Refining a minibinder against a Pseudomonas aeruginosa polyketide cyclase

We start with a 64-residue minibinder that lays two helices against a largely hydrophobic surface of its target, a polyketide cyclase from Pseudomonas aeruginosa. Every structure here is a model, and every effect on binding is computed rather than measured.

The target: MNDLAVEIRVQAPDGVIWALWSDLPASPRWDTDVRQCSLYGPFEAGSEGLCILRNGLRMPLRLEEVVYRQSYRNSARLLWIHLSFSHHLYRVAPGVTHVVHAVRVTGRFSILYRWLLVGVLRTAMGKALRNLRNLAEQPAGETVPTPPSPR

The starting design: LREKIEALRRLEDAAFEDAVRSARRRNRRNGGKDPEALEARLRSGKRQSDLIFDYFYDALEREQ

Backbone model:
């Protein structure tokens, strides 16, 4: 059961979105709350890392589940609470993917945190997903140089 | 919404103070096997909690 979920439809194949999600060090490109994100191992269950937010908050990162091109879940244990972030891709049609990003909070004070998460993080997570969509909908071939026209 | 962030912060601060008092009482009873390490972990966590609240305040300001 998730306490907050944000979803968006992206006009791009799931593999494009997966590439953006799984490249954690590039996360600041689309998630403007992130200053730096590092993973100390492959993008597989059990790998650990650290995500540093712009205000200096150090969010530990542990990949708990990874299903290639379908979903992953990571977690952060903080002083009083445990955060679980779920990421899901659903193929709706060729070149069209439904993207879901969700969070669950447990631990002490989780009821109050849940309420605050809905009031505060929904906007930030929605913005991050819209930025992700913008990057994913850029054609991969646009960066291929076209020979200059002799005209 | 700011008032609810403040209320949660007050609850966490009280829980932190209780945890520190409990750690100090346990140290006195048990001869202090590792009392400063526990308290240092609590203080480190408190600094991270303060950054969580700073994040919430910043998010509120961006909405205005």
């Amino acid at each position: 059961m998730n306490d907050l979920a944000v979803e968006i439809r992206v006009q791009a194949p799931d593999g494009v979105i997966w590439a953006l999600w799984s490249d954690l060090p590039a996360s600041p490109r689309w998630d403007t709350d992130v200053r730096q994100c590092s993973l100390y191992g492959p993008f597989e269950a059990g790998s650990e890392g650290l995500c540093i937010l712009r205000n200096g908050l150090r969010m530990p990162l542990r990949l708990e589940e990874v299903v290639y091109r379908q979903s992953y879940r990571n977690s952060a244990r903080l002083l009083w609470i445990h955060l679980s972030f779920s990421h899901h891709l659903y193929r709706v049609a060729p070149g069209v993917t439904h993207v879901v990003h969700a969070v669950r909070v447990t631990g002490r004070f989780s009821i109050l945190y849940r309420w605050l998460l809905v009031g505060v993080l929904r906007t930030a997570m929605g913005k991050a997903l819209r930025n992700l969509r913008n990057l994913a909908e850029q054609p991969a071939g646009e960066t291929v140089p076209t020979p200059p026209s002799p005209r | 919404l700011r008032e609810k962030i403040e209320a949660l912060r007050r609850l966490e601060d009280a829980a932190f103070e209780d945890a520190v008092r409990s750690a100090r009482r346990r140290n006195r009873r048990n001869g202090g096997k590792d009392p400063e390490a526990l308290e240092a972990r609590l203080r480190s966590g408190k600094r991270q909690s303060d950054l969580i609240f700073d994040y919430f305040y910043d998010a509120l300001e961006r909405e205005q």

Along the binder's first helix, Ile5, Leu8, Leu11, Glu12 and Ala15 cover a patch formed by the target's Trp80, Phe109, Leu112, Tyr113 and Leu116. On the second helix, Gln48, Leu51 and Ile52 lie beside target Asn55, Leu57, Arg58 and Leu78. Further along, Tyr55 reaches target Asp33, and Phe56 rests on the target helix that carries Tyr113.

Round 1. Mutating binder Gln48 to Ile and Ser49 to His gives a predicted loss. Gln48 hydrogen-bonds to the backbone of target Arg58, which an isoleucine side chain cannot do. That may matter, but the variant cannot be placed reliably, and the two mutations are not separated. The starting design remains our template, the best design so far.

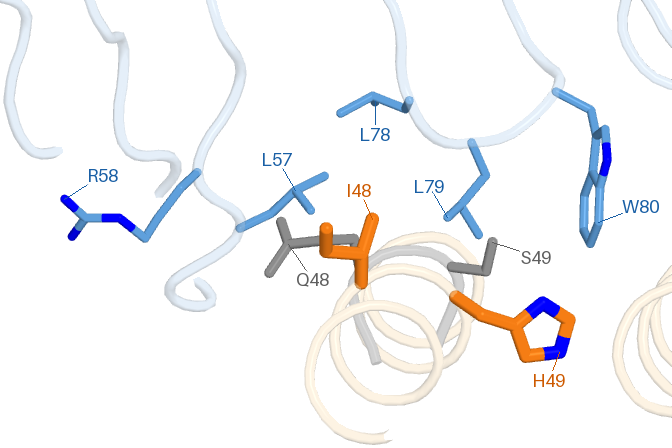
Gln48 to Ile and Ser49 to His near target Arg58, Leu79 and Trp80, with old side chains gray, new ones orange and target residues blue. Throughout, dashed lines are the polar contacts of just the one model drawn; the text goes by what most predictions agree on, which may be fewer bonds.

Round 2. With Glu12 to Val and Ser49 to Gln, the design is expected to be a stronger binder. Valine gives up glutamate's hydrogen bond to target Tyr113 but still touches that ring, Trp80 and Phe109, plausibly sparing this aromatic patch a charge. Gln49 settles against target Leu79, which serine only grazes, and binder Phe16 joins it there. Neither mutation can be credited alone, and both enter the template.

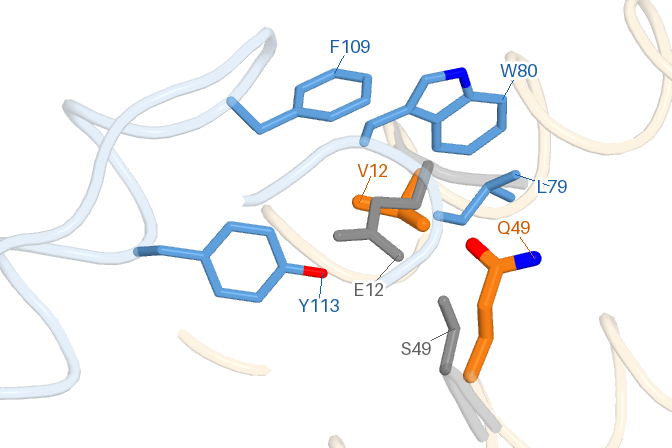
Glu12 to Val and Ser49 to Gln, with target Leu79, Trp80, Phe109 and Tyr113.

Round 3. Changing Tyr55 to Leu is favored by the calculation. Tyrosine hydrogen-bonds to target Asp33 and touches Leu53 and Leu121, whereas leucine meets target Val120. Binder Phe53 also reaches target Tyr113, though the first helix sheds some contacts. A compact hydrophobic side chain may seat the second helix better, and Leu55 is carried forward.

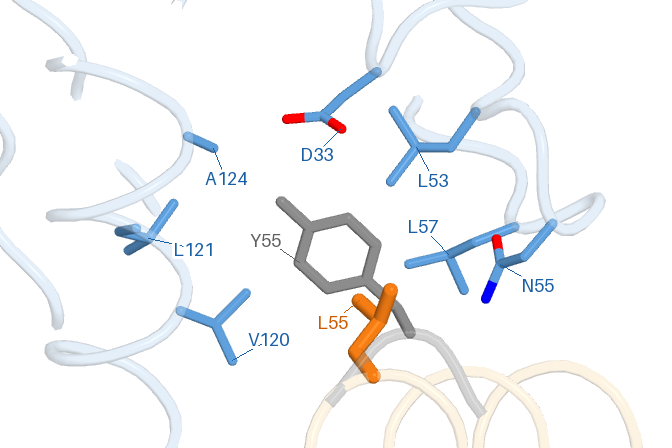
Tyr55 to Leu, with target Asp33, Leu53, Val120 and Leu121.

Round 4. Leu51 to Met brings a large predicted loss. Methionine still touches target Gly56 and Leu57, but the contact and backbone hydrogen bond with Asn55 disappear, and binder Phe53 and Leu55 lose their partners. Perhaps the longer side chain crowds this loop.

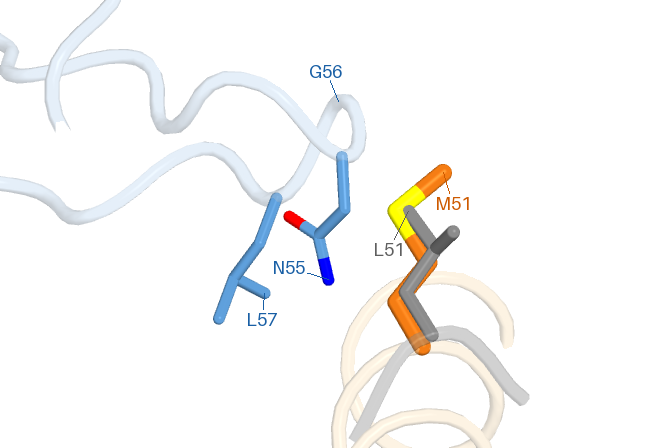
Leu51 to Met beside target Asn55, Gly56 and Leu57.

Round 5. Gln48 to Leu is strongly disfavored, and no dependable binding arrangement emerges. Leucine is similar in size but has no amide, which suggests that the hydrogen bond to the target's Arg58 backbone helps anchor the binder.

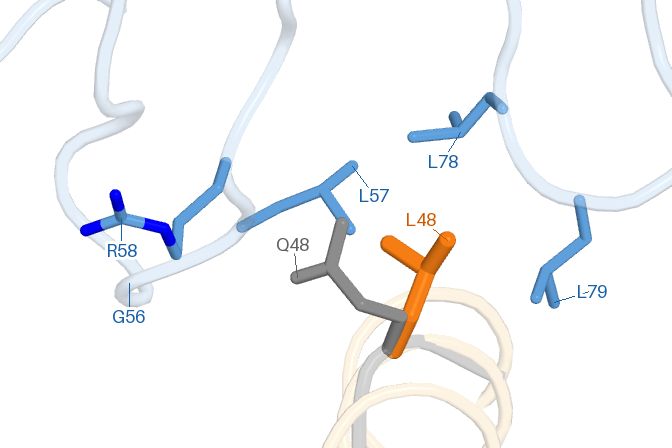
Gln48 to Leu, overlaid on the template's pose, near target Leu57, Arg58 and Leu78.

Round 6. Turning Asp54 to Tyr is expected to make a much weaker binder. Aspartate only brushes target Asn55, and tyrosine finds no lasting partner. The first helix gains contacts while binder Leu51, Phe53 and Leu55 lose some, so the harm may be indirect.

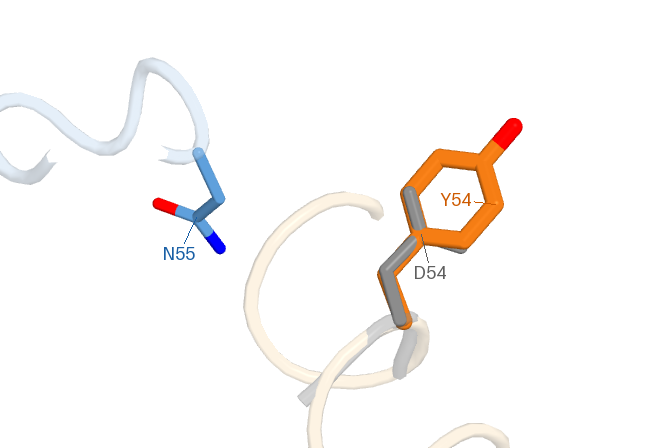
Asp54 to Tyr beside target Asn55.

Round 7. At the same position, Asp54 to Pro gives a predicted loss. Proline makes no stable target contact, and the second helix loses contacts with target Asn55 and Leu57. Lacking a backbone amide hydrogen, proline may disturb that helix. Asp54 stays.

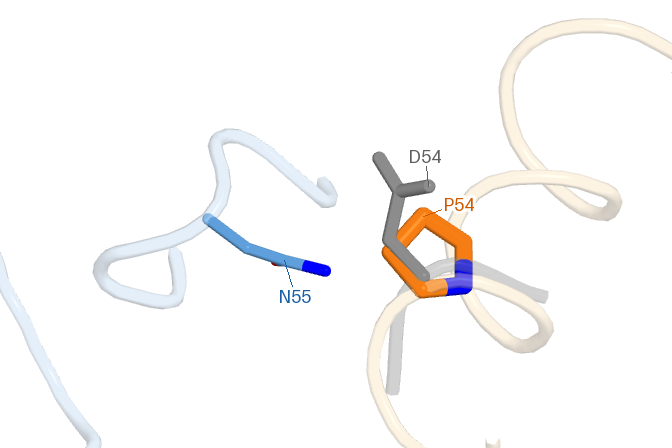
Asp54 to Pro beside target Asn55.

Round 8. Pairing Gln48 to Trp with Gln49 to Tyr produces a large predicted loss. In the template, these glutamines hydrogen-bond to the target's Arg58 backbone and Tyr113, respectively. Bulky rings probably cannot reproduce that geometry, but the variant's placement is too uncertain to tell.

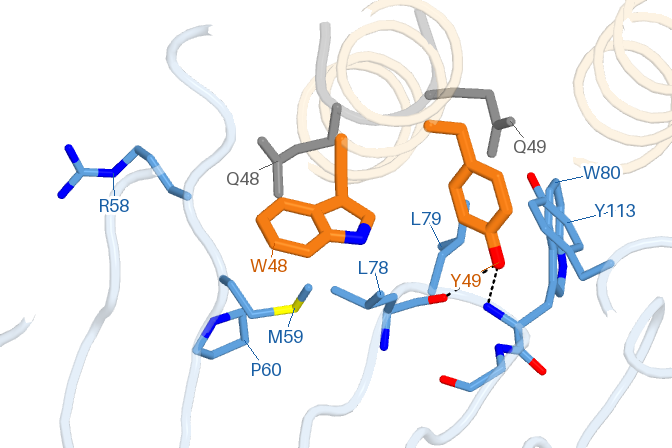
Gln48 to Trp and Gln49 to Tyr, with target Arg58, Leu79, Trp80 and Tyr113.

Round 9. Leu55 to His is heavily disfavored by the calculation. Histidine trades target Val120 for Asp33, the binder shifts, and its Val12 and Phe53 both leave target Tyr113. The polar ring seems to draw the binder into a poorer fit.

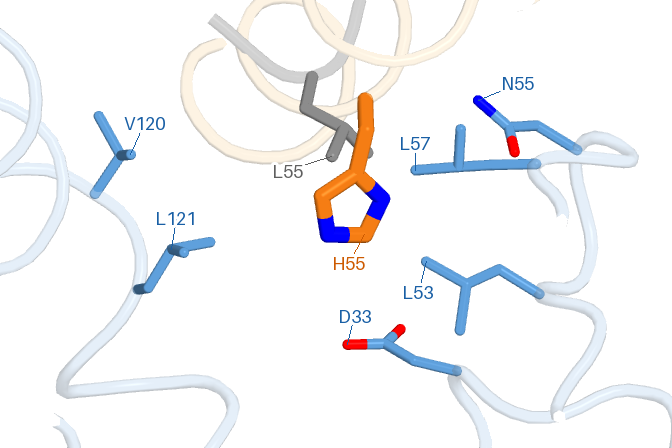
Leu55 to His, with target Asp33, Val120 and Leu121.

Round 10. Reverting Gln49 to Ser and Leu55 to Tyr is expected to weaken binding. Tyrosine recovers its hydrogen bond to target Asp33, but target Tyr113 loses both its bond to Gln49 and its contact with binder Phe53. The result agrees with rounds 2 and 3, without telling us each reversal's share.

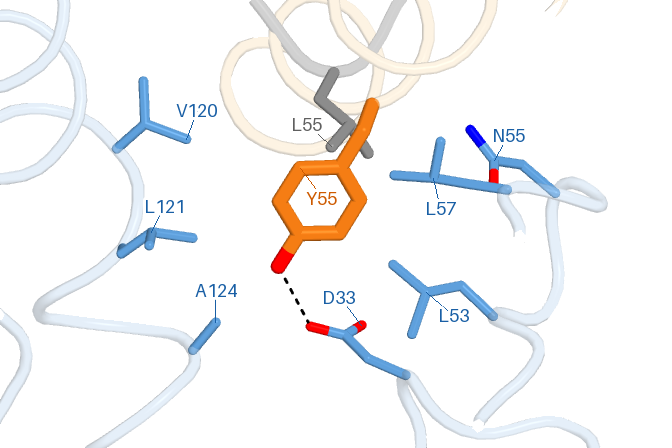
Leu55 to Tyr, with target Asp33, Leu53 and Leu121.

Round 11. Trimming Leu55 to Gly leads to a predicted loss. Glycine gives up target Val120 and merely skims Asn55. The binder shifts, losing contacts with target Tyr113 and Leu117, so leucine may help hold this template in register.

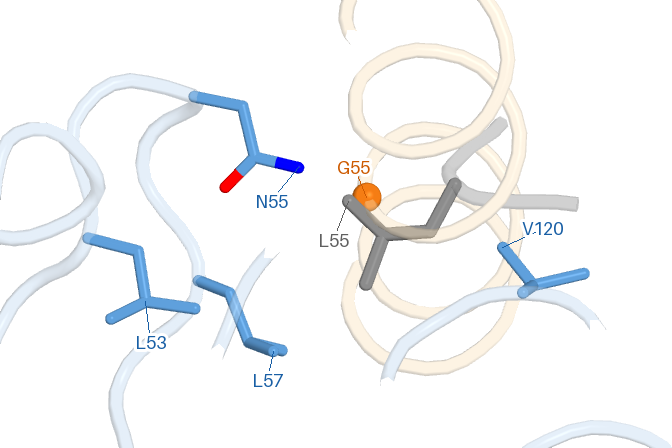
Leu55 to Gly, with target Leu53, Asn55, Leu57 and Val120.

Round 12. Phe53 to Met leaves predicted binding about the same. Methionine scarcely reaches target Tyr113, where phenylalanine rests, while binder Gln48 gains a contact with target Leu79. The contact between the rings appears dispensable, though the template keeps Phe53.

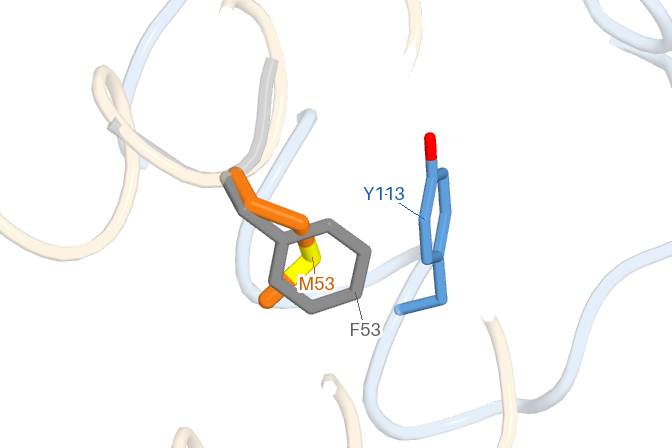
Phe53 to Met beside target Tyr113.

Round 13. Trimming Leu51 to Gly yields a predicted gain. The backbone hydrogen bond to target Asn55 goes, as does much of the contact with Leu57. In exchange, binder Leu8 meets target Leu116, and Leu11 and Val12 meet target Phe109. Glycine usually destabilizes a helix, but less bulk here may let the first helix settle closer. Gly51 joins the template.

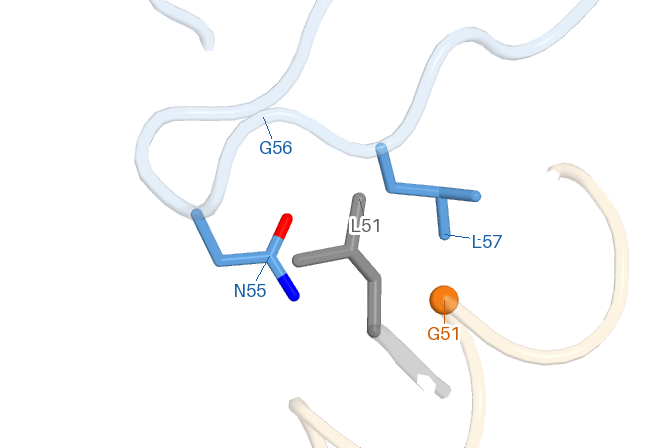
Leu51 to Gly beside target Asn55, Gly56 and Leu57.

Round 14. With Ile52 to Tyr, we expect a far weaker binder. Isoleucine nestles among target Leu78, Tyr113 and Leu117, a hydrophobic space probably too tight for a ring bearing a hydroxyl. The variant has no trustworthy placement to inspect.

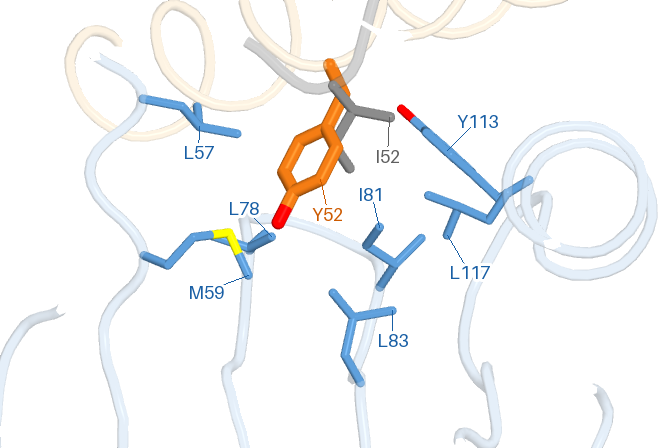
Ile52 to Tyr, with target Leu78, Ile81, Tyr113 and Leu117.

Round 15. Phe56 to Leu is roughly neutral in the calculation. Leucine loses target Tyr113 but keeps Leu116 and Leu117, so covering those leucines may be enough. Phe56 is retained.

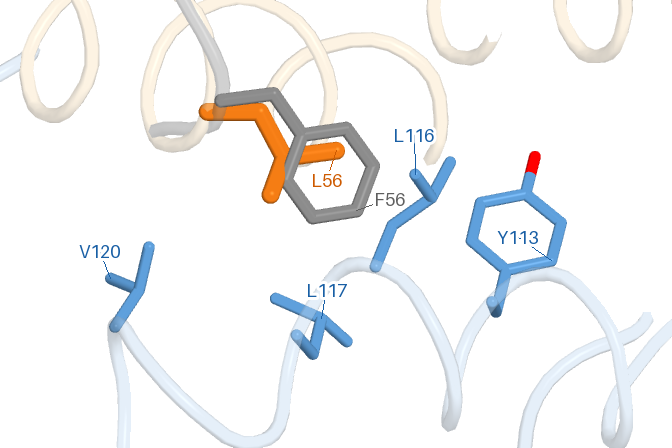
Phe56 to Leu, with target Tyr113, Leu116, Leu117 and Val120.

Round 16. On the first helix, Leu11 to Gln comes out as a predicted loss. Leucine lies against target Phe109, whereas glutamine holds no consistent contact, and binder Ile5 and Leu8 leave target Leu116. The ring of Phe109 appears to prefer a nonpolar neighbor.

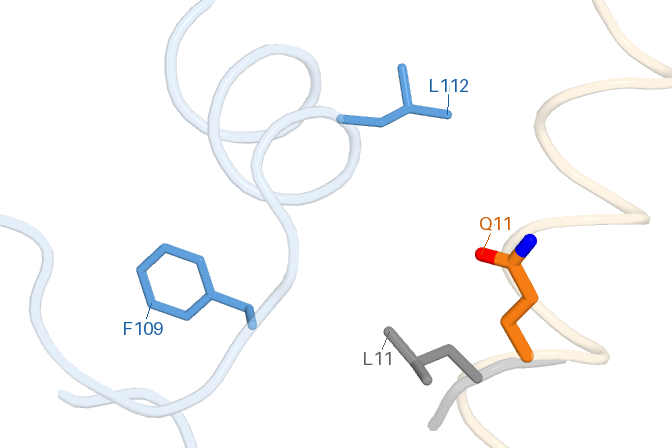
Leu11 to Gln, with target Phe109 and Leu112.

Round 17. Shortening Leu8 to Val is strongly disfavored by the calculation. Valine keeps target Leu112 and Leu116 but exchanges Tyr113 for Trp115, and binder Leu11 leaves target Phe109. Valine's shorter reach and lower helix propensity may both contribute, and Leu8 stays.

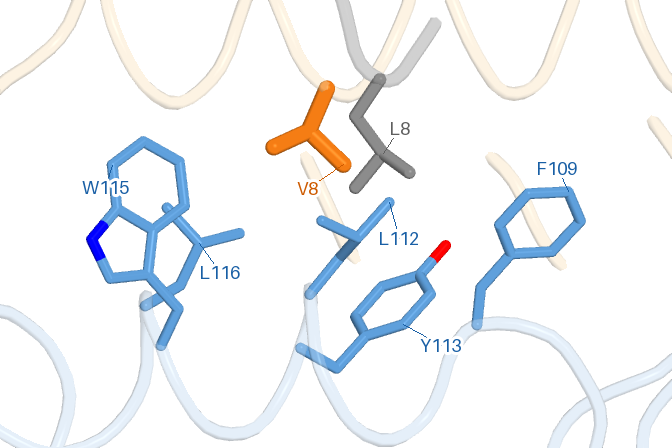
Leu8 to Val, with target Leu112, Tyr113, Trp115 and Leu116.

The best design overall is the template from round 13, which carries Glu12 to Val, Ser49 to Gln, Leu51 to Gly and Tyr55 to Leu. It is expected to be a much stronger binder than the start, and its interface is modeled with confidence.

Its sequence: LREKIEALRRLVDAAFEDAVRSARRRNRRNGGKDPEALEARLRSGKRQQDGIFDLFYDALEREQ

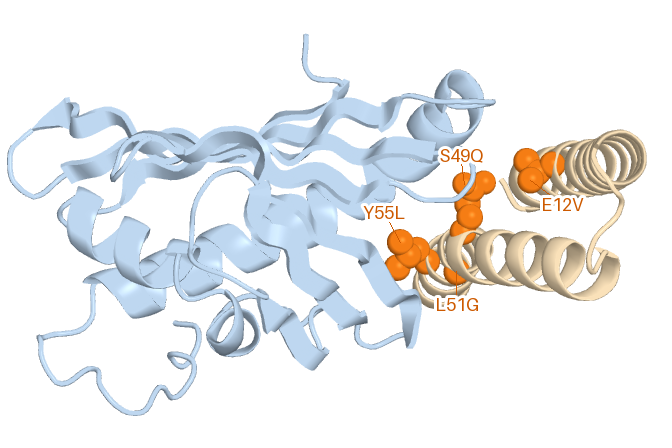
The final complex, with the target pale blue, the binder pale orange and side chains that differ from the start as orange spheres.

So what does this target want? The predictions favor hydrophobic cover around its Trp80, Phe109, Tyr113 and Leu116. On the binder's first helix, that means leucine's reach at position 8, a nonpolar side chain at 11 and possibly valine at 12. On the second, it means isoleucine rather than a large ring at 52, while 53 tolerates methionine and 56 tolerates leucine.

They also favor glutamines that engage the target's backbone. Binder Gln48 bonds to that of Arg58, and in the final model Gln49 bonds to that of Leu79, Trp80 and Ile81, as well as to Tyr113, although its benefit is never isolated. Among the residues tried, glycine does best at binder position 51 and leucine at 55, though neither ends up with a substantial contact.

The calculations argue against replacing Gln48 with a hydrophobic residue, putting methionine at 51, or reaching for target Asp33 with tyrosine or histidine at 55. They also disfavor tyrosine or proline at 54, even though that position hardly meets the target.